# Tuning a minibinder against ribonuclease P protein

Target, the ribonuclease P protein component of an unclassified Candidatus Gracilibacteria: MIAKKYRLSEREIKRVFREKKPFFSSMMVANVRKNNFSHARVGILLSGKNTPGSVNRNAFRRLFYKSAWKILESEYDVVVVLKKGTKLSHKNPQDLENFQQNLDFIFQKILSQ

Starting binder, 81 residues: GEEEEDEGGDSGLMYTLLAIQSMPLYKNSKSDQEFINNIAKMLDEKTAKKLLAINKSKKYKSADARQRALKRVVRQAFKNQ

Backbone model:
């Protein structure tokens, strides 16, 4: 789990969505904005269509923050959303693994830009 | 205006933000096809064409009115998955 200073507020998320250059994986999109801090700030939007049930959403939110360590020393604000058609359950180990792999891929792309 | 009914979690915010994002994407696209291709990566081609039409349309009295129309299209796309 990452500290709260690494987490975007709703207002900050809105600012990131004004950027023109998203990063894509098979299941998700990252919206990225360079910031003026010495560290990243991250957030994920989890809809009921992609992640039914509040327990389910909380599980994927925890996994997102656990996985974000790879980007924390960068100067990027990053917001992740799931694509239309992606449906995830925390009770499916393959969904957990695929979600993790998609995050790792997208974070690597952001860092190598 | 009232945000769309919450379908669980961050749904309403997500639809709003995707709708808002389509506006600068339209402005900065070199062609209609480029806009469609970019939006289809997130949603689908049918939805992208609807978003394009709304962004091109001159019938909207304000940016807020256009944004509401865009948001409705995004929400419908997710309801149809």
């Amino acid at each position: 789990m990452i500290a709260k200073k690494y987490r975007l507020s709703e207002r900050e998320i809105k600012r990131v969505f004004r950027e023109k250059k998203p990063f894509f994986s098979s299941m998700m999109v990252a919206n990225v904005r360079k910031n003026n801090f010495s560290h990243a700030r991250v957030g994920i939007l989890l809809s009921g269509k992609n992640t039914p049930g509040s327990v389910n959403r909380n599980a994927f939110r925890r996994l997102f923050y656990k996985s974000a360590w790879k980007i924390l020393e960068s100067e990027y604000d990053v917001v992740v959303v799931l694509k239309k058609g992606t449906k995830l359950s925390h009770k499916n180990p393959q969904d957990l693994e695929n979600f993790q792999q998609n995050l790792d891929f997208i974070f690597q792309k952001i860092l190598s830009q | 205006g009232e945000e769309e009914e919450d379908e669980g979690g961050d749904s309403g915010l997500m639809y709003t933000l995707l709708a808002i994002q389509s506006m600068p994407l339209y402005k900065n696209s070199k062609s209609d096809q480029e806009f469609i291709n970019n939006i289809a990566k997130m949603l689908d081609e049918k939805t992208a064409k609807k978003l394009l039409a709304i962004n091109k349309s001159k019938k909207y009295k304000s940016a807020d009115a256009r944004q509401r129309a865009l948001k409705r299209v995004v929400r419908q796309a997710f309801k149809n998955q």

The site combines nonpolar side chains, including target F17, F24, V29 and L45, with basic ones such as R61 and K84. The starting binder lays its first helix across F17 and L45, pairs an early loop with the backbone at L46 and G48, and gathers several later residues around K84.

Every structure and every shift in binding here is computed, not measured. Each trial changes one binder residue in the baseline, the best design up to that point.

## 1. Y15→Q

Binder Y15, in helix 1, grazes target K49. Does Y15→Q help predicted binding, hurt it, or do neither?

It hurts badly, and the binder can no longer be placed reliably on the target. So light a contact does not explain this, but the aromatic ring may support the binding helix.

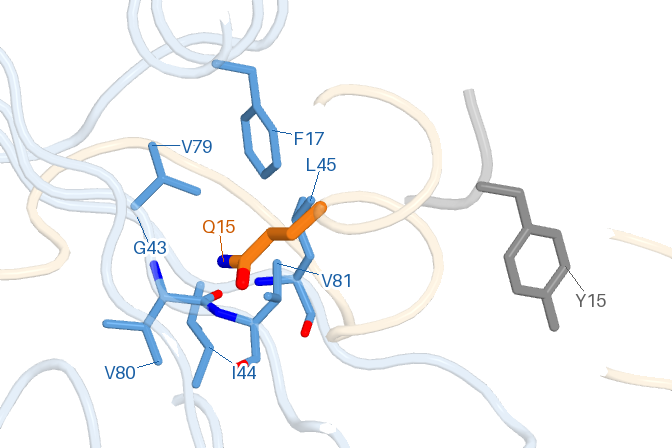
Y15→Q overlaid on the baseline pose near target F17, L45 and V81, with the old side chain gray, the new one orange and target residues blue. Only one of the repeated predictions is pictured each time, with dashes for its possible hydrogen bonds; the discussion ignores those that don't recur across predictions.

## 2. K49→D

Binder K49, in helix 3, has no lasting hold on the target. Is K49→D predicted to make a weaker binder?

Yes, far weaker, with no dependable binding arrangement. Contacts offer no explanation; aspartate suits helices poorly and may unsettle the fold.

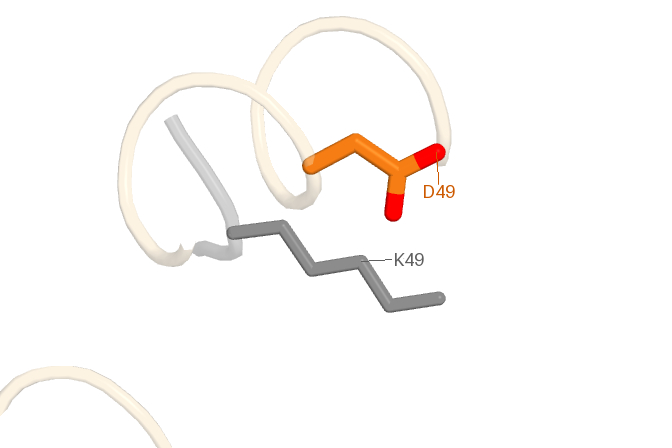
K49→D overlaid on the baseline pose, with no target residue close enough to draw.

## 3. P24→T

Binder P24, in helix 1, brushes target R18. What would you expect P24→T to do to binding?

It probably strengthens it. T24 lightly meets target F17, R18 and E19. Binder F78 gains target K49, while D10 and M14 lose their packing against target L46 and V81, respectively. A small, uncharged side chain with a hydroxyl may suit this polar edge. P24→T joins the baseline.

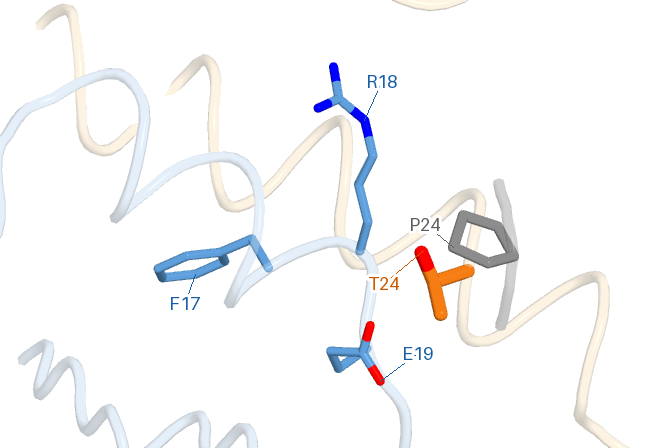
P24→T beside target F17, R18 and E19.

## 4. L43→A

Binder L43, in helix 2, just reaches target K84. Compared with the baseline, does L43→A improve predicted binding?

No, it declines. A43 sits more closely against K84, but binder F78 moves from target K49 to K83. Leucine's nonpolar bulk may position the surrounding binder residues, so it stays.

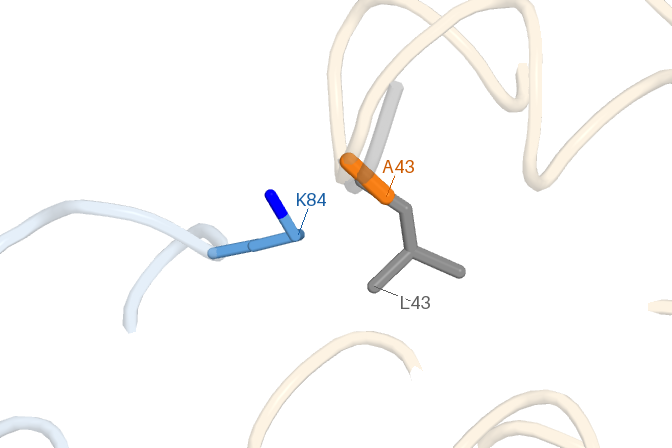
L43→A beside target K84.

## 5. K49→E

Binder K49 still sits clear of the target. How would you rate K49→E for predicted binding: helpful, harmful or neutral?

Neutral, so lysine stays. E49 also stays clear. Glutamate has aspartate's charge but favors helices, suggesting that trial 2 reflects shape or helix stability more than charge.

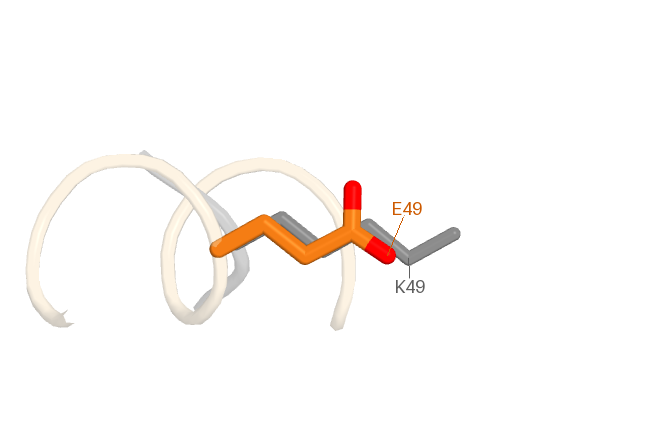
K49→E, with no target residue in range.

## 6. L18→I

Binder L18, in helix 1, makes no consistent target contact. Does L18→I weaken predicted binding?

No, it is essentially unchanged, and leucine stays. I18 skims target F17 and binder M14 regains target V81, while M42 loses target F24. These similar nonpolar side chains appear interchangeable here.

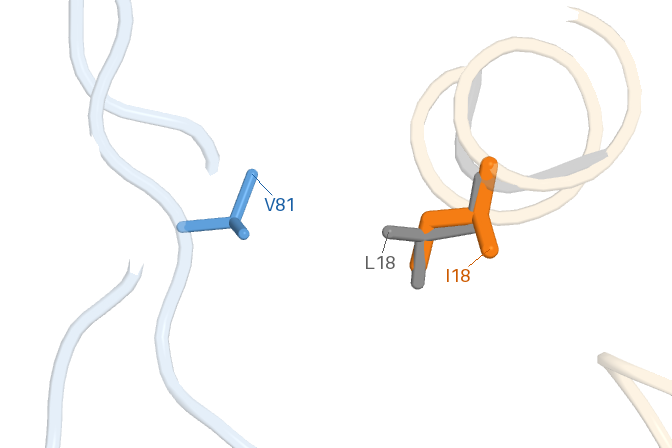
L18→I near target V81.

## 7. M42→W

Binder M42, in helix 2, rests against target F24 and V29 and shares a backbone hydrogen bond with K84. What should M42→W do to binding?

It probably weakens it, so methionine stays. W42 keeps all these contacts, which leaves the loss unexplained. A rigid ring may fit this nonpolar patch less comfortably than flexible methionine.

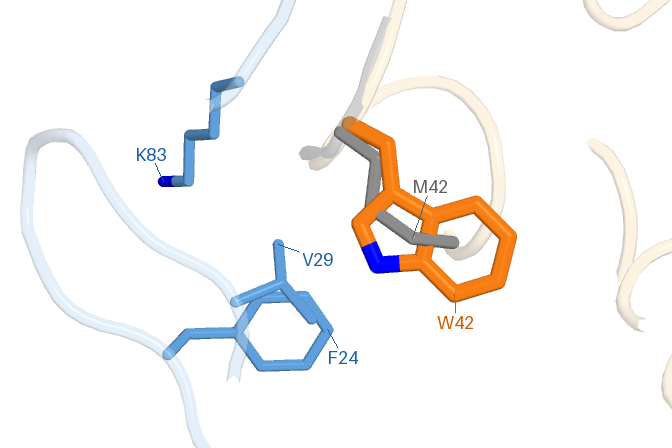
M42→W among target F24, V29 and K83.

## 8. E45→L

Binder E45, in helix 3, does not engage the target. Does the E45→L version beat the baseline in predicted binding?

No, they are on a par, and glutamate stays. Leucine finds no partner either, so its nonpolar surface presumably adds nothing.

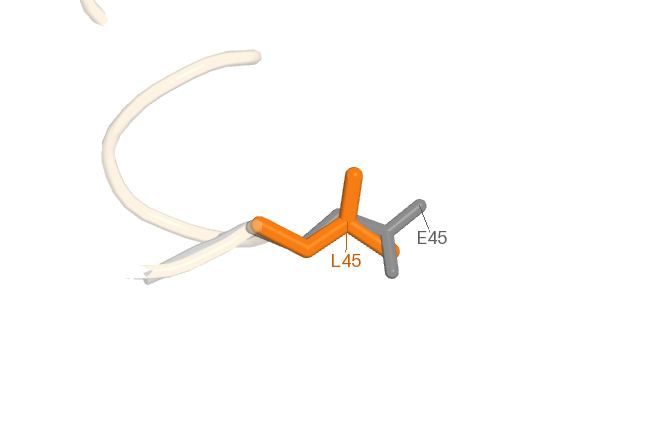
E45→L, with no target residue nearby.

## 9. K41→R

Binder K41, in helix 2, lies against target F24. Is K41→R expected to help binding, hurt it, or be neutral?

It is neutral, and lysine stays. R41 keeps the contact, probably because either long, basic side chain can lie along the aromatic ring.

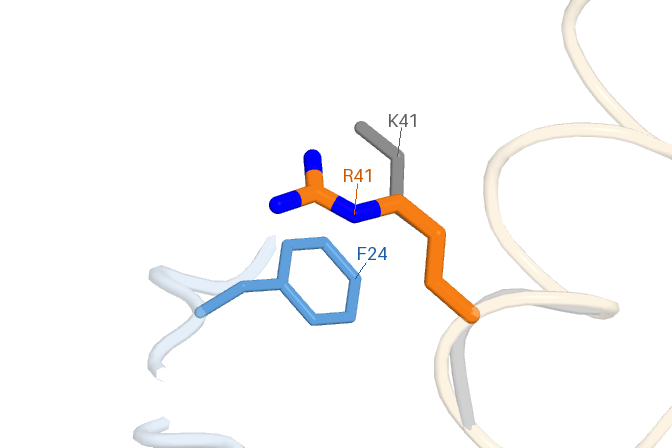
K41→R beside target F24.

## 10. F78→Q

Binder F78, in helix 4, presses against target K49 and K84. Does F78→Q give a weaker binder in the prediction?

Yes, much weaker, so phenylalanine stays. Position 78 trades its packing for a backbone hydrogen bond to target K49. Despite new contacts along helix 1, binder S11, Q21 and M42 lose their hydrogen bonds to target G48, N31 and K84, respectively. The ring may brace the interface by lying against the lysines' hydrocarbon stems.

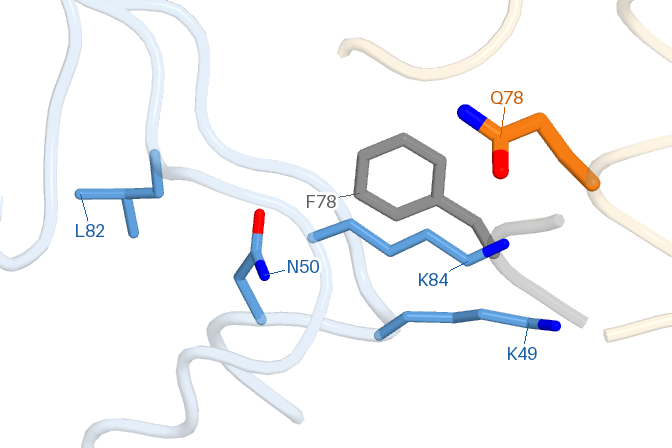
F78→Q among target K49, N50, L82 and K84.

## 11. A63→P

Binder A63, in helix 4, has no regular target partner. What effect on binding would you expect from A63→P?

Probably none, and alanine stays. P63 makes no lasting contact either. Proline often disrupts helices, but this position apparently tolerates it.

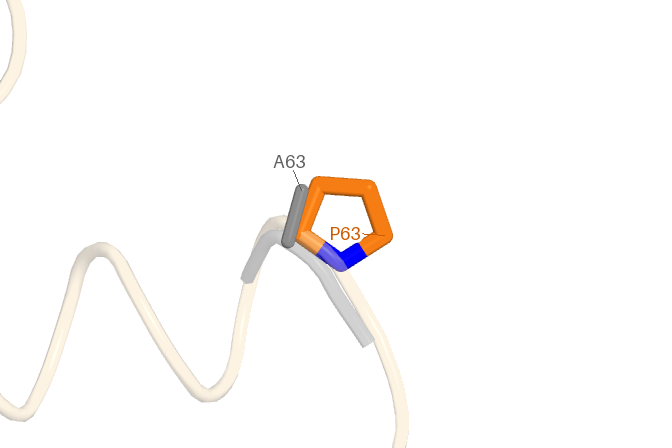
A63→P, with no target residue in range.

## 12. Q21→Y

Binder Q21, in helix 1, leans on target F17 and hydrogen-bonds to N31. Is predicted binding better with Q21→Y than in the baseline?

No, it is worse, so glutamine stays. Y21 gives up both interactions and meets target K20 instead. Glutamine's slim amide likely reaches N31 in a way the ring cannot.

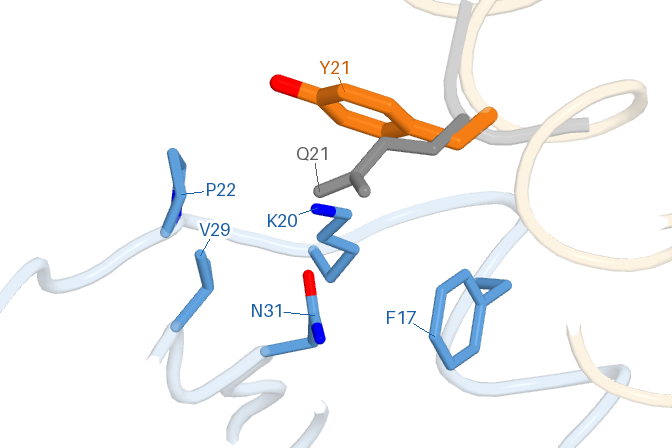
Q21→Y near target F17, K20 and N31.

## 13. L13→M

Binder L13, in helix 1, contacts target E10. Would you rate L13→M a predicted gain, a loss or a draw?

A draw, and leucine stays. M13 keeps that contact, suggesting that either medium-sized nonpolar side chain serves.

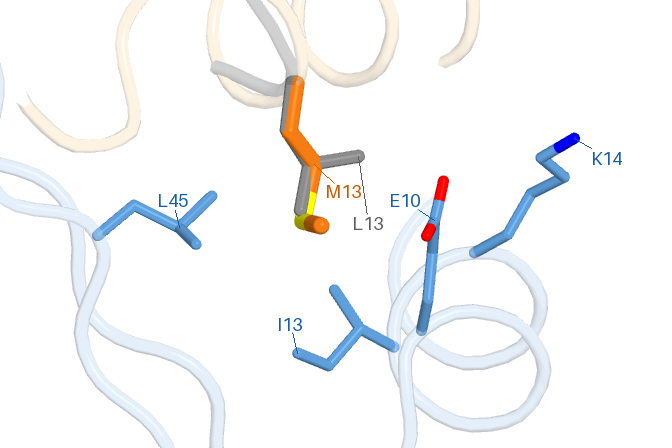
L13→M near target E10, I13, K14 and L45.

## 14. L43→K

Binder L43 lightly touches target K84. Is L43→K predicted to weaken binding?

Yes, so leucine stays again. K43 loses the contact and the binder shifts. New contacts form elsewhere, but the hydrogen bonds from binder S11 and Q21 disappear, as does K41's contact with target F24. Together with trial 4, this suggests the position needs a side chain both bulky and nonpolar.

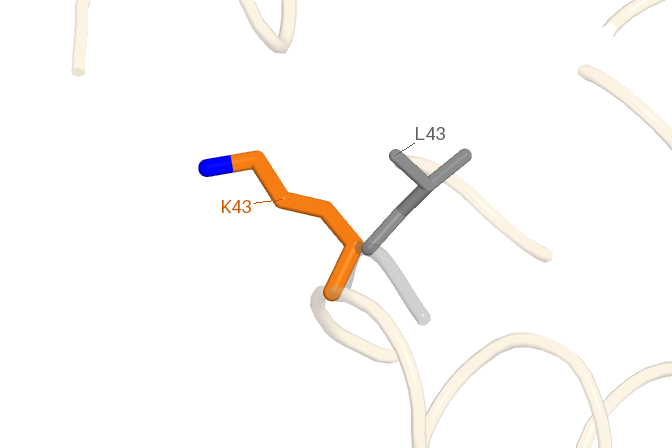
L43→K, with the old binder overlaid on the new pose and no target residue in range.

## 15. N28→H

Binder N28, in helix 1, grazes target K20. What do you expect N28→H to do to binding strength?

It probably increases it. H28 settles against K20, and binder M42 gains target P22. The flat ring likely offers the lysine a broader surface than asparagine does. N28→H joins the baseline.

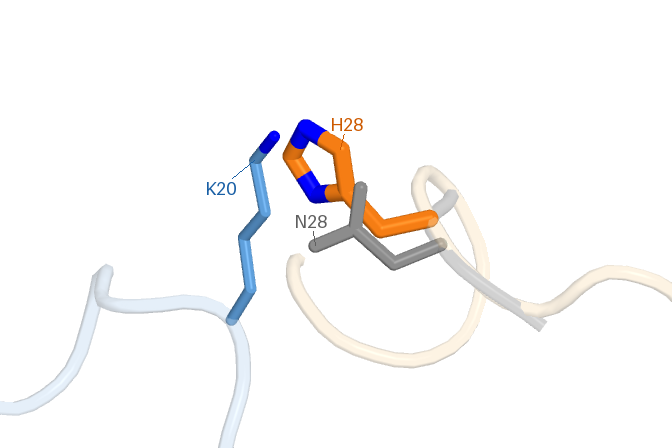
N28→H beside target K20.

## 16. T24→D

Binder T24 now rests against target R18. Does T24→D improve on the baseline's predicted binding?

No, it falls sharply, so threonine stays. D24 only brushes target R18, E19 and K20, and binder M42 loses target P22 and F24. Nearby positive charges yield no salt bridge; the carboxylate may sit poorly beside E19 and the target's backbone oxygens.

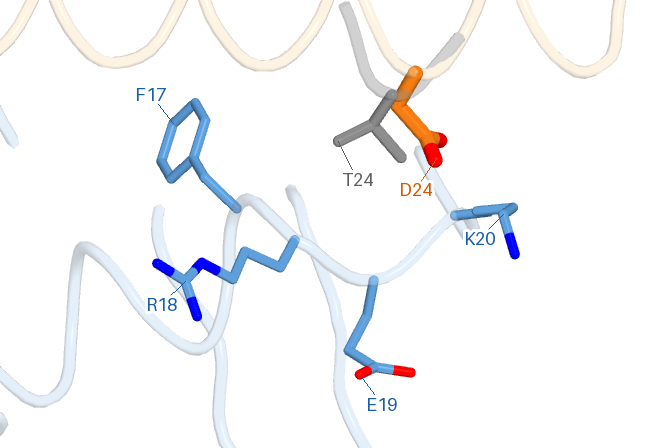
T24→D near target F17, R18, E19 and K20.

## 17. D44→E

Binder D44, in a loop, touches target K84 and forms a salt bridge with it. Does D44→E help, hurt or leave predicted binding alone?

It hurts greatly, so aspartate stays. E44 still touches K84, but the salt bridge is gone, and binder M42 loses target P22. The extra methylene probably puts the same charge in the wrong place.

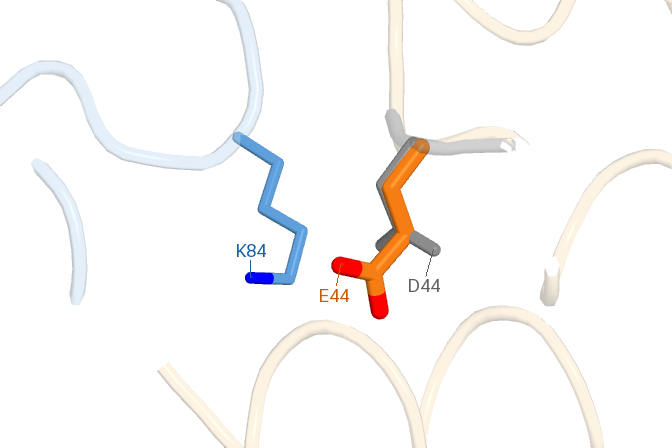
D44→E beside target K84.

## 18. L17→A

Binder L17, in helix 1, lies against target I13, K14 and F17. Is L17→A expected to make a weaker binder?

No, a stronger one. A17 touches only F17, but binder L13 now reaches target I13, K14 and L45. The smaller side chain may let the helix seat more closely. L17→A is kept.

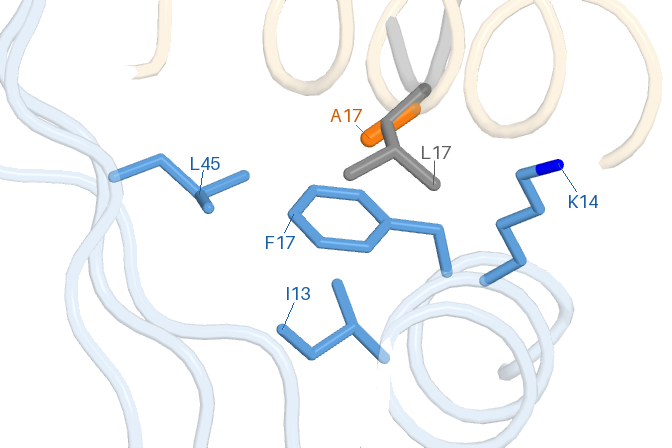
L17→A among target I13, K14, F17 and L45.

## What this target wants

The best design carries L17→A/P24→T/N28→H and is predicted to bind far better than the start, with a confidently modelled interface.

Final binder: GEEEEDEGGDSGLMYTALAIQSMTLYKHSKSDQEFINNIAKMLDEKTAKKLLAINKSKKYKSADARQRALKRVVRQAFKNQ

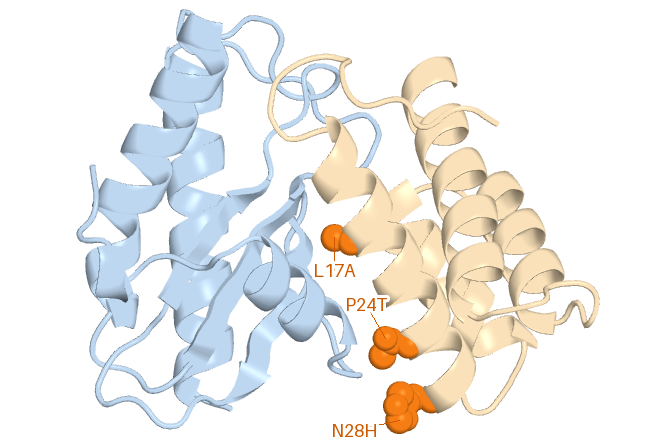
The final complex, with the target pale blue, the binder pale orange and the changed side chains as orange spheres.

Along helix 1, the predictions favor nonpolar L13 and M14 against target L45, a small residue at 17 facing target F17, and glutamine at 21 to reach target N31. They favor threonine at 24, which in the final model hydrogen-bonds to the backbone of target F17, and histidine at 28 against target K20. Binder E7, G8, D10 and S11 bond to the target backbone at L46 and G48, and D10 pairs with target R61, though no trial tests these positions.

Elsewhere, the predictions favor flexible M42 on target P22, F24 and V29, short acidic D44 paired with target K84, and aromatic F78 against target K49 and K84. Binder Y15 and L43 appear to matter despite little direct contact.

They argue against large rings at binder positions 21 and 42, aspartate at 24 or 49, a longer acid at 44, glutamine at 15 or 78, and a small or charged residue at 43. On this basic surface, fit and placement appear to count for more than added negative charge.